A tryptophan, the only aromatic residue of the site, sat at one end of a mostly helical surface on the target, a STAS domain-containing protein from Streptomyces. All structures here were computed, and every verdict on binding is a prediction from scoring the modeled interface, not a measurement.

Target sequence: MRVSGDLDMHHADEVRSALLGAIAGAPPATEVIIDLTYSSFCDSSGLNALLTARQWAMESGHPLRLGAPSHQMLRLMEITDTVGLFAIGPVPQDREPEV

Starting binder: PEELEKMSREELLELIEKKLREQKKFFKEIREGGKGSASLEDWERLIGKNDEIHIVLTTFLRKFSKEPDSQEVYEKTLRRAFKPILEFLRRN

Structure prediction before any mutation:
């Protein structure tokens, strides 16, 4: 699932709801990837939305991974000591419709 | 919101400390009442306490961002606000 725009207190509720919907709609036991490529700013409300999605994915049995967090997002996670809670990895590219 | 805009730097700092103490007290109540499992309701309430702190902190930075100590207050407050959240998650 791709996040566009800022992860801040003005958008956090929207992003949280979209993330929870994506997790609920994912096929059982599939990995959910939060694509942050187009999101450059995050505040503590945005981080709380990511942590809430993490808790829901765990409860639902879905592995969860962050893709392409910005340097600012990584700095926030370092300040809050939350970086270890997330799996961070590559964003899948749109390559093949079948495989 | 409007009341936060009227508050002095000193009043906002005191409110931040008050909110941090309320969050710590609430986390202690969850810890002592827990049976080794955390509810999503407890998580939502803990996050709500964190968001209250963030609202006050954002107002503080908006009003006093040019003062050199403000960034240090911001970072210290963030660490303190997320400490109970980390402990809650590690108990799972």
């Amino acid at each position: 699932m791709r996040v566009s725009g800022d992860l801040d207190m003005h958008h956090a509720d929207e992003v949280r709801s979209a993330l929870l919907g994506a997790i609920a709609g994912a096929p059982p036991a599939t990995e959910v990837i939060i694509d942050l490529t187009y999101s450059s700013f995050c505040d503590s409300s945005g981080l709380n939305a990511l942590l809430t999605a993490r808790q829901w994915a765990m409860e639902s049995g879905h592995p969860l991974r962050l893709g392409a967090p910005s340097h600012q997002m990584l700095r926030l996670m370092e300040i809050t000591d939350t970086v270890g809670l997330f799996a961070i990895g590559p964003v899948p590219q749109d390559r093949e419709p079948e495989v | 919101p409007e009341e936060l805009e009227k508050m002095s730097r000193e009043e906002l700092l005191e409110l931040i400390e008050k909110k941090l103490r309320e969050q710590k007290k609430f986390f202690k109540e969850i810890r002592e009442g827990g049976k080794g499992s955390a509810s999503l309701e407890d998580w939502e309430r803990l996050i709500g306490k964190n968001d209250e702190i963030h609202i006050v902190l954002t107002t503080f930075l908006r009003k006093f961002s040019k003062e050199p100590d403000s960034q240090e207050v911001y970072e210290k407050t963030l660490r303190r606000a997320f400490k109970p959240i980390l402990e809650f998650l590690r108990r799972n």

The 92-residue minibinder met the target with its third and fourth helices. Helix 3 ran from the target's Trp56 past Asn48 to Asp43, while helix 4 covered a greasier patch that included the target's Leu47, Leu51, Ile79 and Leu85. A script chose the mutations, all in the binder, and each variant was built on the running best and compared with it.

The first variant was His54Ser+Leu89Ile. His54, in helix 3, had packed against and hydrogen-bonded to the target's Asp43 and Ser44, while Leu89, in helix 4, had touched the target's Gln55 and Leu85. The pair ranked better and became the running best. Ser54 bonded to Ser44 and Asn48, and Ile89 kept only Leu85. The binder's Asn50 and Asp51 also settled against Asn48, and its Thr58 against Met9. A smaller side chain may have let helix 3 sit closer, though neither mutation was tested alone.

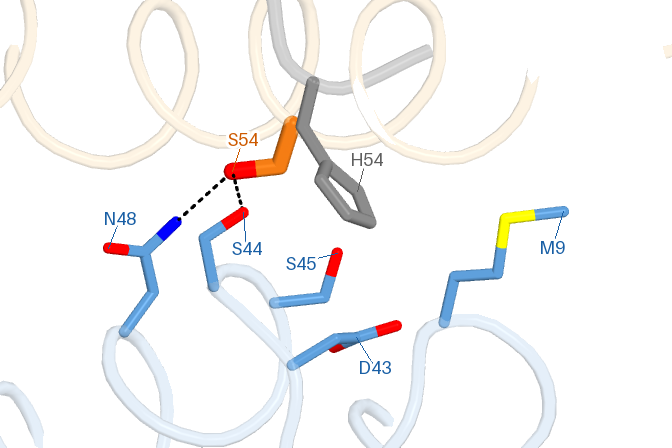
His54Ser near the target's Asp43, Ser44 and Asn48, with the old side chain gray, the new one orange and target residues blue. The close-ups each come from a single predicted structure, whose polar contacts are dashed; some don't hold up in repeat predictions, and the text doesn't count them.

In Arg21Glu+Trp43Phe, the helix 2 arginine had made no lasting contact, whereas Trp43 in helix 3 had lain on the target's Leu51, Thr52 and Gln55 and hydrogen-bonded to Thr52. Predicted binding was essentially unchanged, and the variant was not kept. Glu21 stayed off the target, and Phe43 covered the same residues without the bond, suggesting that aromatic packing mattered more here than the indole NH.

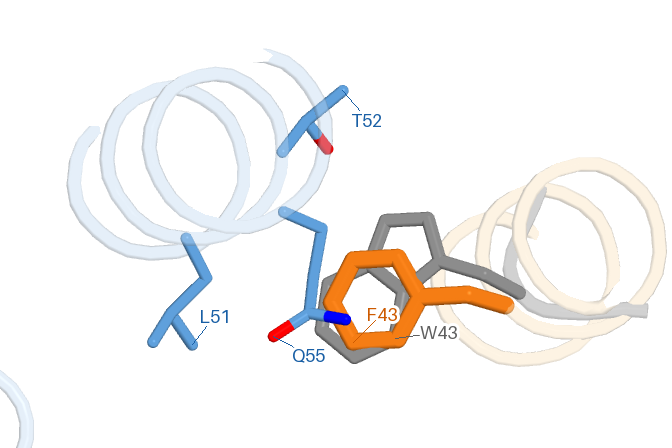
Trp43Phe beside the target's Leu51, Thr52 and Gln55.

Asn92Gln lengthened the binder's C-terminal residue, which had no stable partner on the target. It was superior by the score and was carried forward. Gln92 hydrogen-bonded to the target's Gln55, probably because the extra methylene brought its amide within reach.

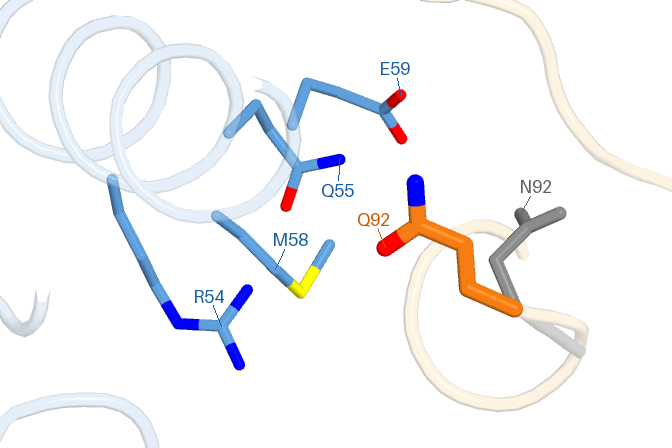
Asn92Gln with the target's Arg54, Gln55, Met58 and Glu59.

Asn50His+Gln92Glu altered that bonding glutamine along with Asn50 in helix 3, which had packed against and bonded to the target's Asn48. The variant ranked far worse. His50 preserved both interactions, but Glu92 let go of Gln55. The binder's Asp51 and Thr58 lost packing too, and gains elsewhere, including a salt bridge from its Arg90 to the target's Asp81, did not compensate. Losing the terminal amide was a plausible cause, although the bulkier histidine could have contributed.

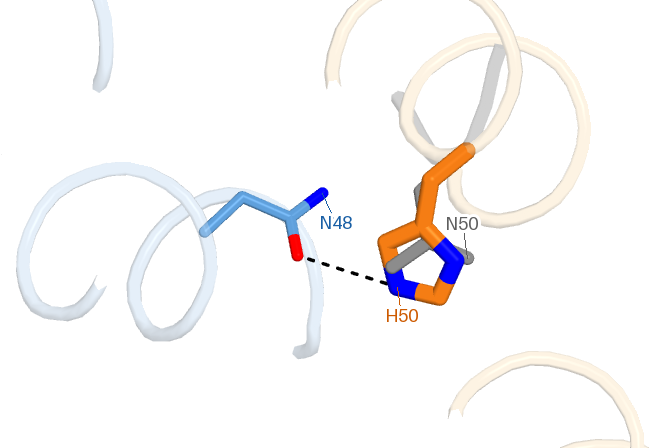
Asn50His next to the target's Asn48.

Thr58Ile+Leu61Ile changed two helix 3 residues, of which Thr58 had rested on the target's Met9 and Leu61 had no regular contact. Predicted binding improved, making this the running best. Ile58 packed on both Met9 and Asp43, while Ile61 remained out of contact. A larger nonpolar side chain beside the methionine seemed the likelier explanation, but an indirect effect of Ile61 could not be excluded.

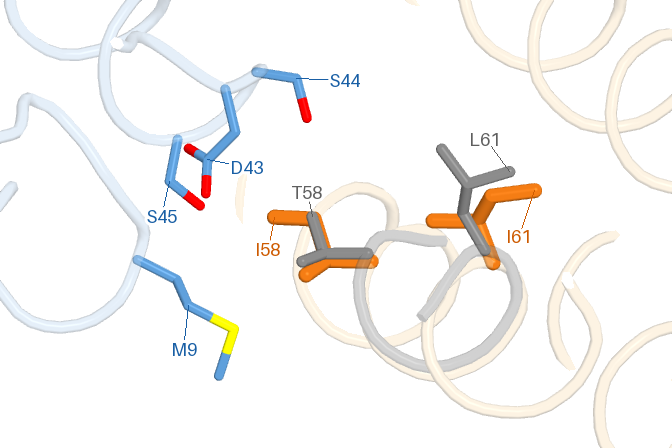
Thr58Ile and Leu61Ile, shown with the target's Met9, Asp43, Ser44 and Ser45.

Next came Leu40Ile+Ile85Met. Leu40, in helix 3, had spanned the target's Gln55, Trp56 and Glu59, and Ile85, in helix 4, had only grazed the target's Leu51. The result was far inferior by the score. Ile40 no longer reached Glu59, and Met85 found no steady partner. Branching nearer the backbone may have spoiled the fit beside Trp56, or the methionine may have disturbed the binder's own packing.

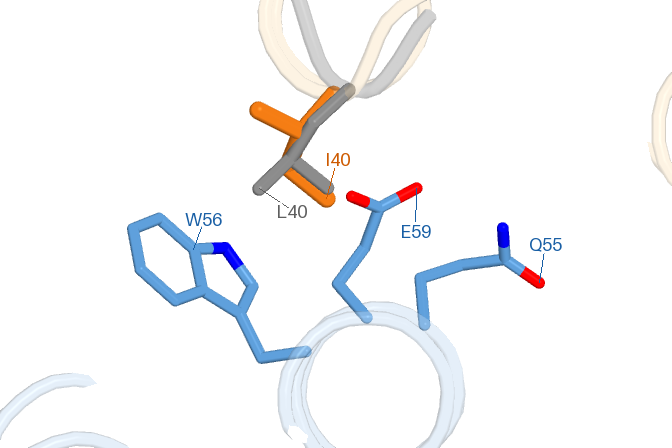
Leu40Ile against the target's Gln55, Trp56 and Glu59.

Ile58Arg+Phe88Met replaced the isoleucine lying on the target's Met9 and Asp43, and a helix 4 phenylalanine that brushed Gln55. Predicted binding fell sharply. Arg58 stayed on Met9 and formed a salt bridge with Asp43, while Met88 lost touch with the target. The binder's Leu40, Asn50 and Leu78 each gave up some packing. Such scattered losses suggested a shift in the whole fit, for which either mutation could have been responsible.

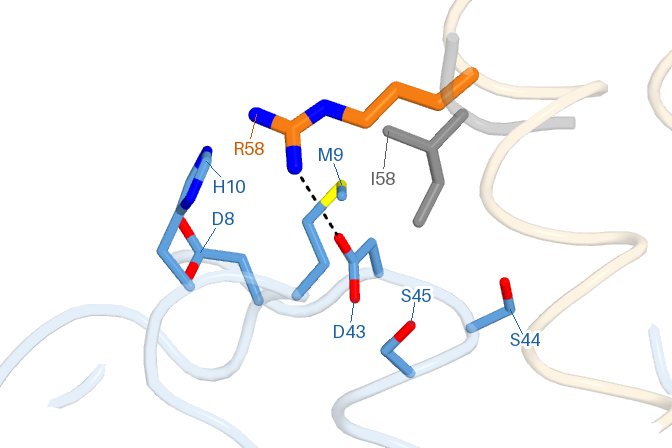
Ile58Arg among the target's Asp8, Met9, His10 and Asp43.

Arg45Glu+Ile55Val involved two helix 3 residues with no persistent target contact. The variant ranked about level with the running best, which stayed in place. Neither new side chain engaged the target, which probably explained why even a charge reversal made little difference.

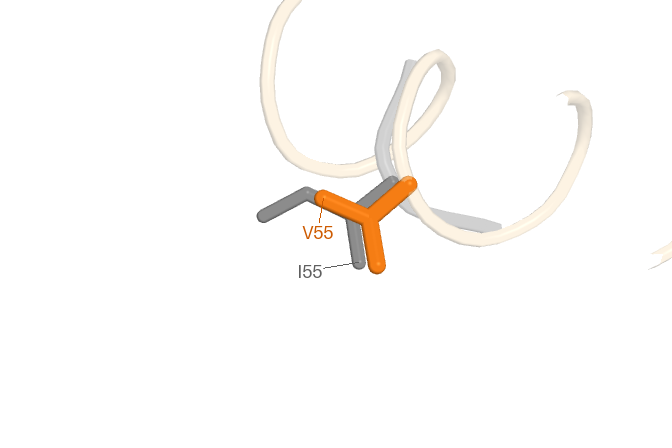
Ile55Val, with no target residue close enough to be drawn.

In Ile47Gln+Leu86Phe, Ile47 of helix 3 had packed on the target's Asn48, and Leu86 of helix 4 on the target's Asp81, Thr82 and Leu85. This ranked far worse. Gln47 added hydrogen bonds to the Asn48 backbone and to Thr52, but Phe86 retained only Leu85. The ring may have fitted poorly where leucine had sat, and the new bonds may not have repaid the cost of taking a polar group out of water.

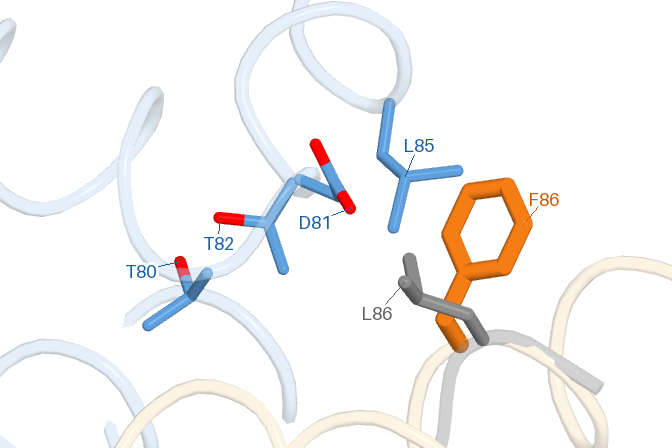
Leu86Phe near the target's Thr80, Asp81, Thr82 and Leu85.

Asn50Thr+Ile85Arg exchanged the asparagine bonded to the target's Asn48 and the isoleucine at the fringe of its Leu51. Predicted binding was greatly reduced. Thr50 packed without bonding, while Arg85 reached in to bond with Asn48 and pack on it and Leu51. The binder's Ile47 gained contacts, but its Trp43 lost Leu51 and its Leu40 lost Gln55 and Glu59. The arginine may have crowded helix 3, though the missing Asn50 bond was another candidate.

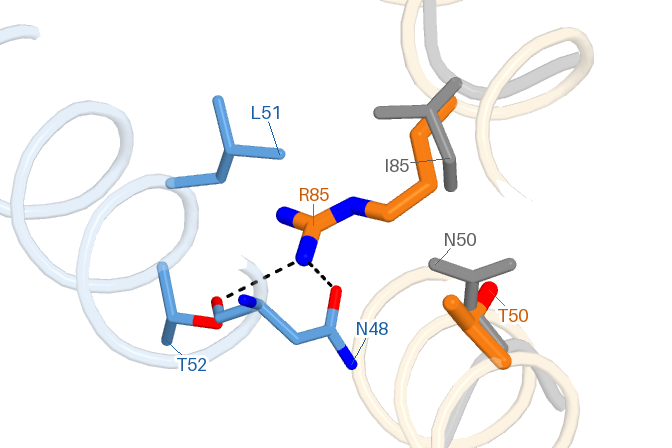
Ile85Arg and Asn50Thr around the target's Asn48, Leu51 and Thr52.

Phe82Tyr+Phe88Lys changed two helix 4 rings. Phe82 had nestled among the target's Ser44, Leu47, Leu51 and Thr80, whereas Phe88 had only skimmed Gln55. The pair was inferior by the score. Tyr82 kept its neighbors, added Thr82, and bonded to Asn48 and the Ser44 backbone. Lys88 made no steady contact, and the binder's Asn50 stopped packing on Asn48. A hydroxyl may have been unwelcome in this partly nonpolar hollow, or losing the Phe88 ring may have outweighed the new bonds.

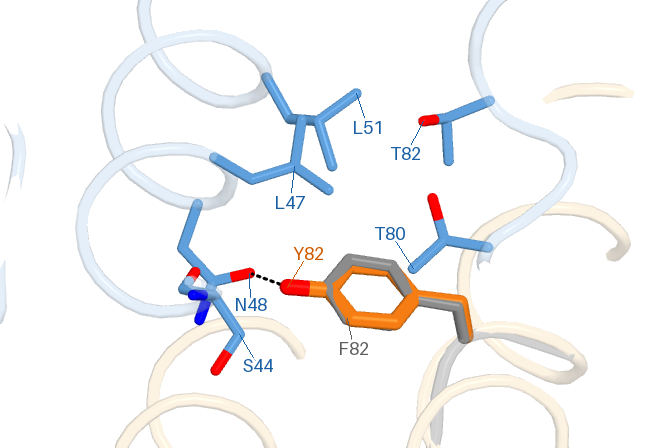
Phe82Tyr amid the target's Ser44, Leu47, Asn48, Leu51, Thr80 and Thr82.

Leu78Met was a single change in helix 4, where the leucine had leaned on the target's Ile79 and Thr80. It ranked far worse. Met78 held both contacts and added Leu76, so the contacts did not explain the drop. One possibility was that compact, branched leucine filled the space better than a flexible chain.

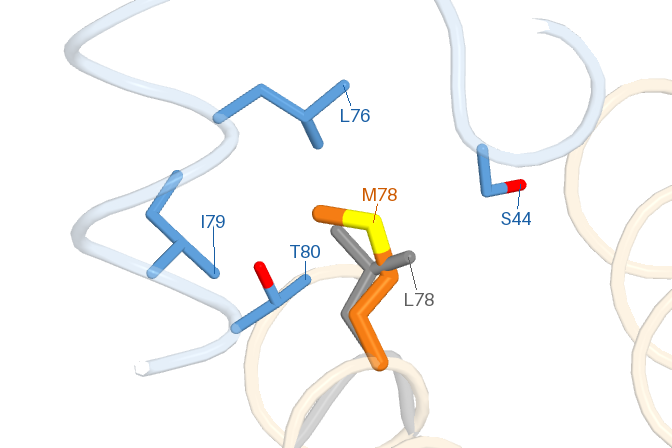
Leu78Met with the target's Ser44, Leu76, Ile79 and Thr80.

Phe88Pro put proline late in helix 4, in place of the ring that had lightly met the target's Gln55. Predicted binding dropped steeply. Pro88 was out of contact, and distant interactions went too: the binder's Leu40 with Gln55, its Glu44 with Trp56, and its Arg79 with Ile79. Proline lacks the backbone NH a helix needs, so distortion was likely, perhaps compounded by removing a ring that had supported the fold.

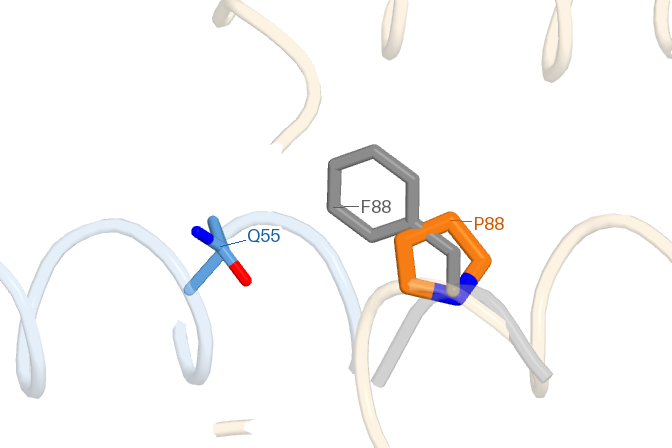
Phe88Pro near the target's Gln55.

Glu75Met+Gln92Thr replaced a helix 4 glutamate that packed on the target's Ile79 and the terminal glutamine bonded to its Gln55. By the score, the variant was much inferior. Met75 still lay on Ile79, while Thr92 lost the bond and made only glancing contact with the target's Met58. The short threonine was a likely culprit, though removing a negative charge near the target's Arg75 might also have hurt.

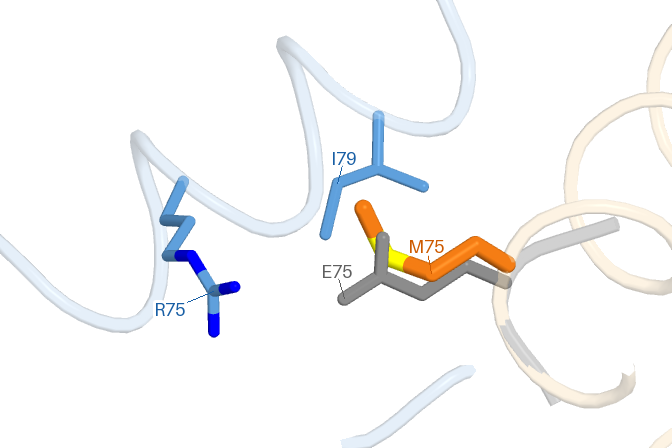
Glu75Met beside the target's Arg75 and Ile79.

Ile55Val was then tried alone, trimming a helix 3 side chain that had stayed clear of the target. Predicted binding held about steady, and the mutation was not adopted. Val55 likewise touched nothing on the target, and the result suggested that the earlier pairing with Arg45Glu had not concealed two opposing effects.

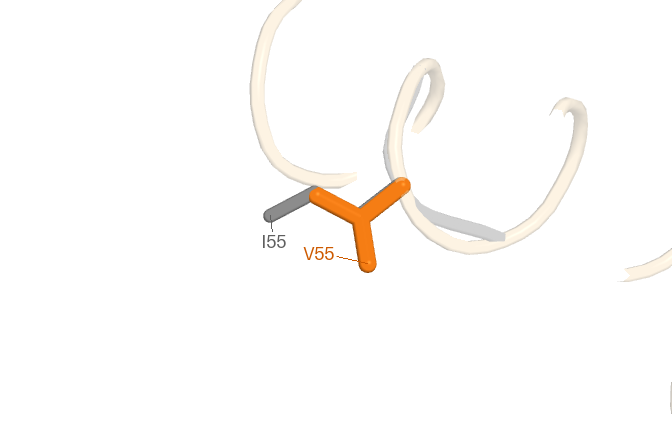
Ile55Val on its own, with no target residue near enough to show.

Gln92Ala cut the residue bonded to the target's Gln55 down to a methyl group. The variant ranked far worse. Ala92 had no lasting contact, and with no second mutation involved, this was the clearest evidence that the glutamine mattered. Asparagine, glutamate, threonine and alanine had all failed to hold the bond, which pointed to a need for both length and an amide.

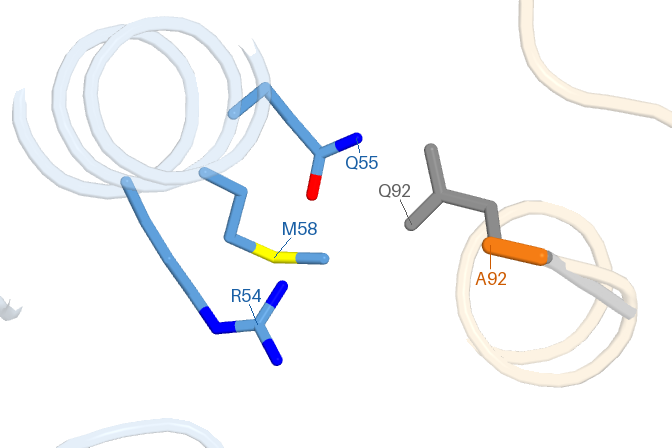
Gln92Ala with the target's Arg54, Gln55 and Met58.

Ile58Val+Phe82Asp shortened the isoleucine on the target's Met9 and Asp43 and replaced the ring set among its Ser44, Leu47, Leu51 and Thr80. A large reduction in predicted binding followed. Val58 kept both partners, but Asp82 touched only Thr80, and the binder's Leu40, Asn50 and Asp51 lost packing. Vacating the hollow and placing a charge near its leucines was the probable cause, although the pairing left that unproven.

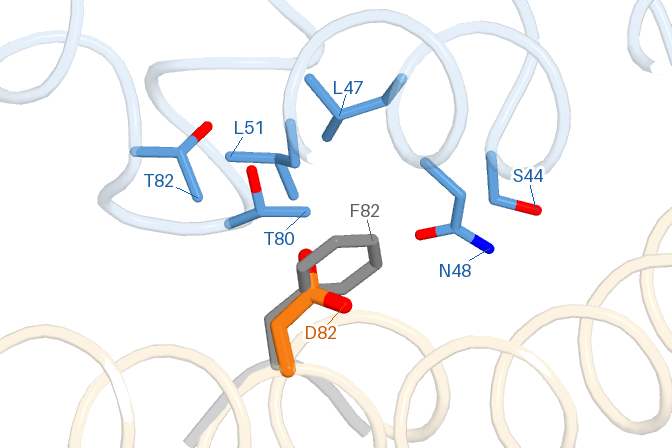
Phe82Asp among the target's Ser44, Leu47, Leu51 and Thr80.

Leu40Met+Ser54Asn changed the leucine across the target's Gln55, Trp56 and Glu59, and the serine bonded to its Ser44 and Asn48. It ranked worse. Met40 kept the same neighbors. Asn54 bonded to the side chain and backbone of Ser44 but lost Asn48, as did the packing of the binder's Asn50. Like the original histidine, asparagine may have been too large to let helix 3 settle, though methionine's flexibility could have shared the blame.

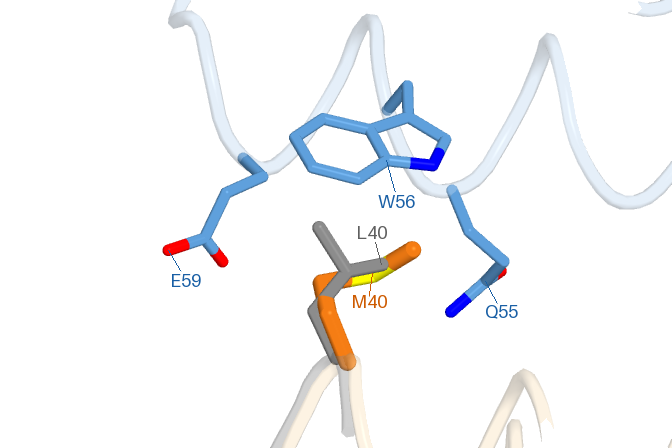
Leu40Met against the target's Gln55, Trp56 and Glu59.

The best design overall was the one reached in the fifth variant, carrying His54Ser+Thr58Ile+Leu61Ile+Leu89Ile+Asn92Gln. It ranked far better than the start, and its interface was predicted with confidence.

Final binder: PEELEKMSREELLELIEKKLREQKKFFKEIREGGKGSASLEDWERLIGKNDEISIVLITFIRKFSKEPDSQEVYEKTLRRAFKPILEFIRRQ

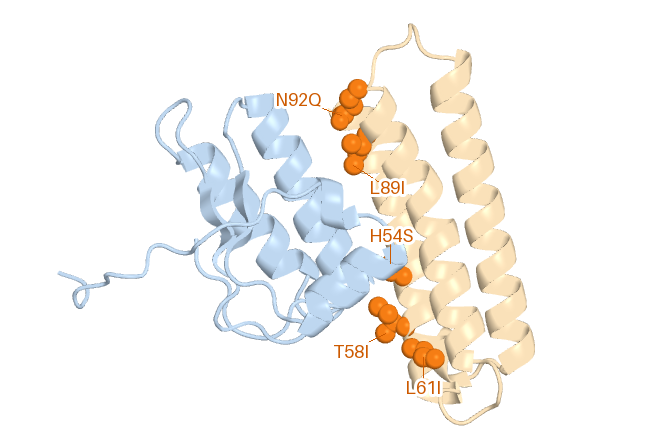
The whole final complex, with the target pale blue, the binder pale orange and side chains that differ from the start as orange spheres.

Taken together, the predictions favored nonpolar packing along helix 4: the binder's Phe82 in the hollow by the target's Leu47 and Leu51, Leu78 on Ile79 and Thr80, and Leu86 and Ile89 on Leu85. On helix 3 they favored leucine at position 40 against the target's Trp56, an aromatic ring at 43, and isoleucine at 47 and 58. The preferred polar groups were the binder's Asn50, Asp51 and small Ser54 around the target's Asn48, with a glutamine at 92 long enough to reach Gln55. Only the preferences at 78 and 92 among these rested on single mutations, so the others were less certain.

The predictions disfavored methionine at binder position 78, proline at 88 and shorter side chains at 92. With less certainty, they argued against a charge at 82, a bulky ring at 86, and replacing Ile85 or Phe88 despite their slight contact with the target. Positions 21, 45 and 55 appeared tolerant. Extra hydrogen bonds and salt bridges repeatedly turned up in lower-ranked variants, so the predictions gave no reason to pursue them at the expense of existing packing.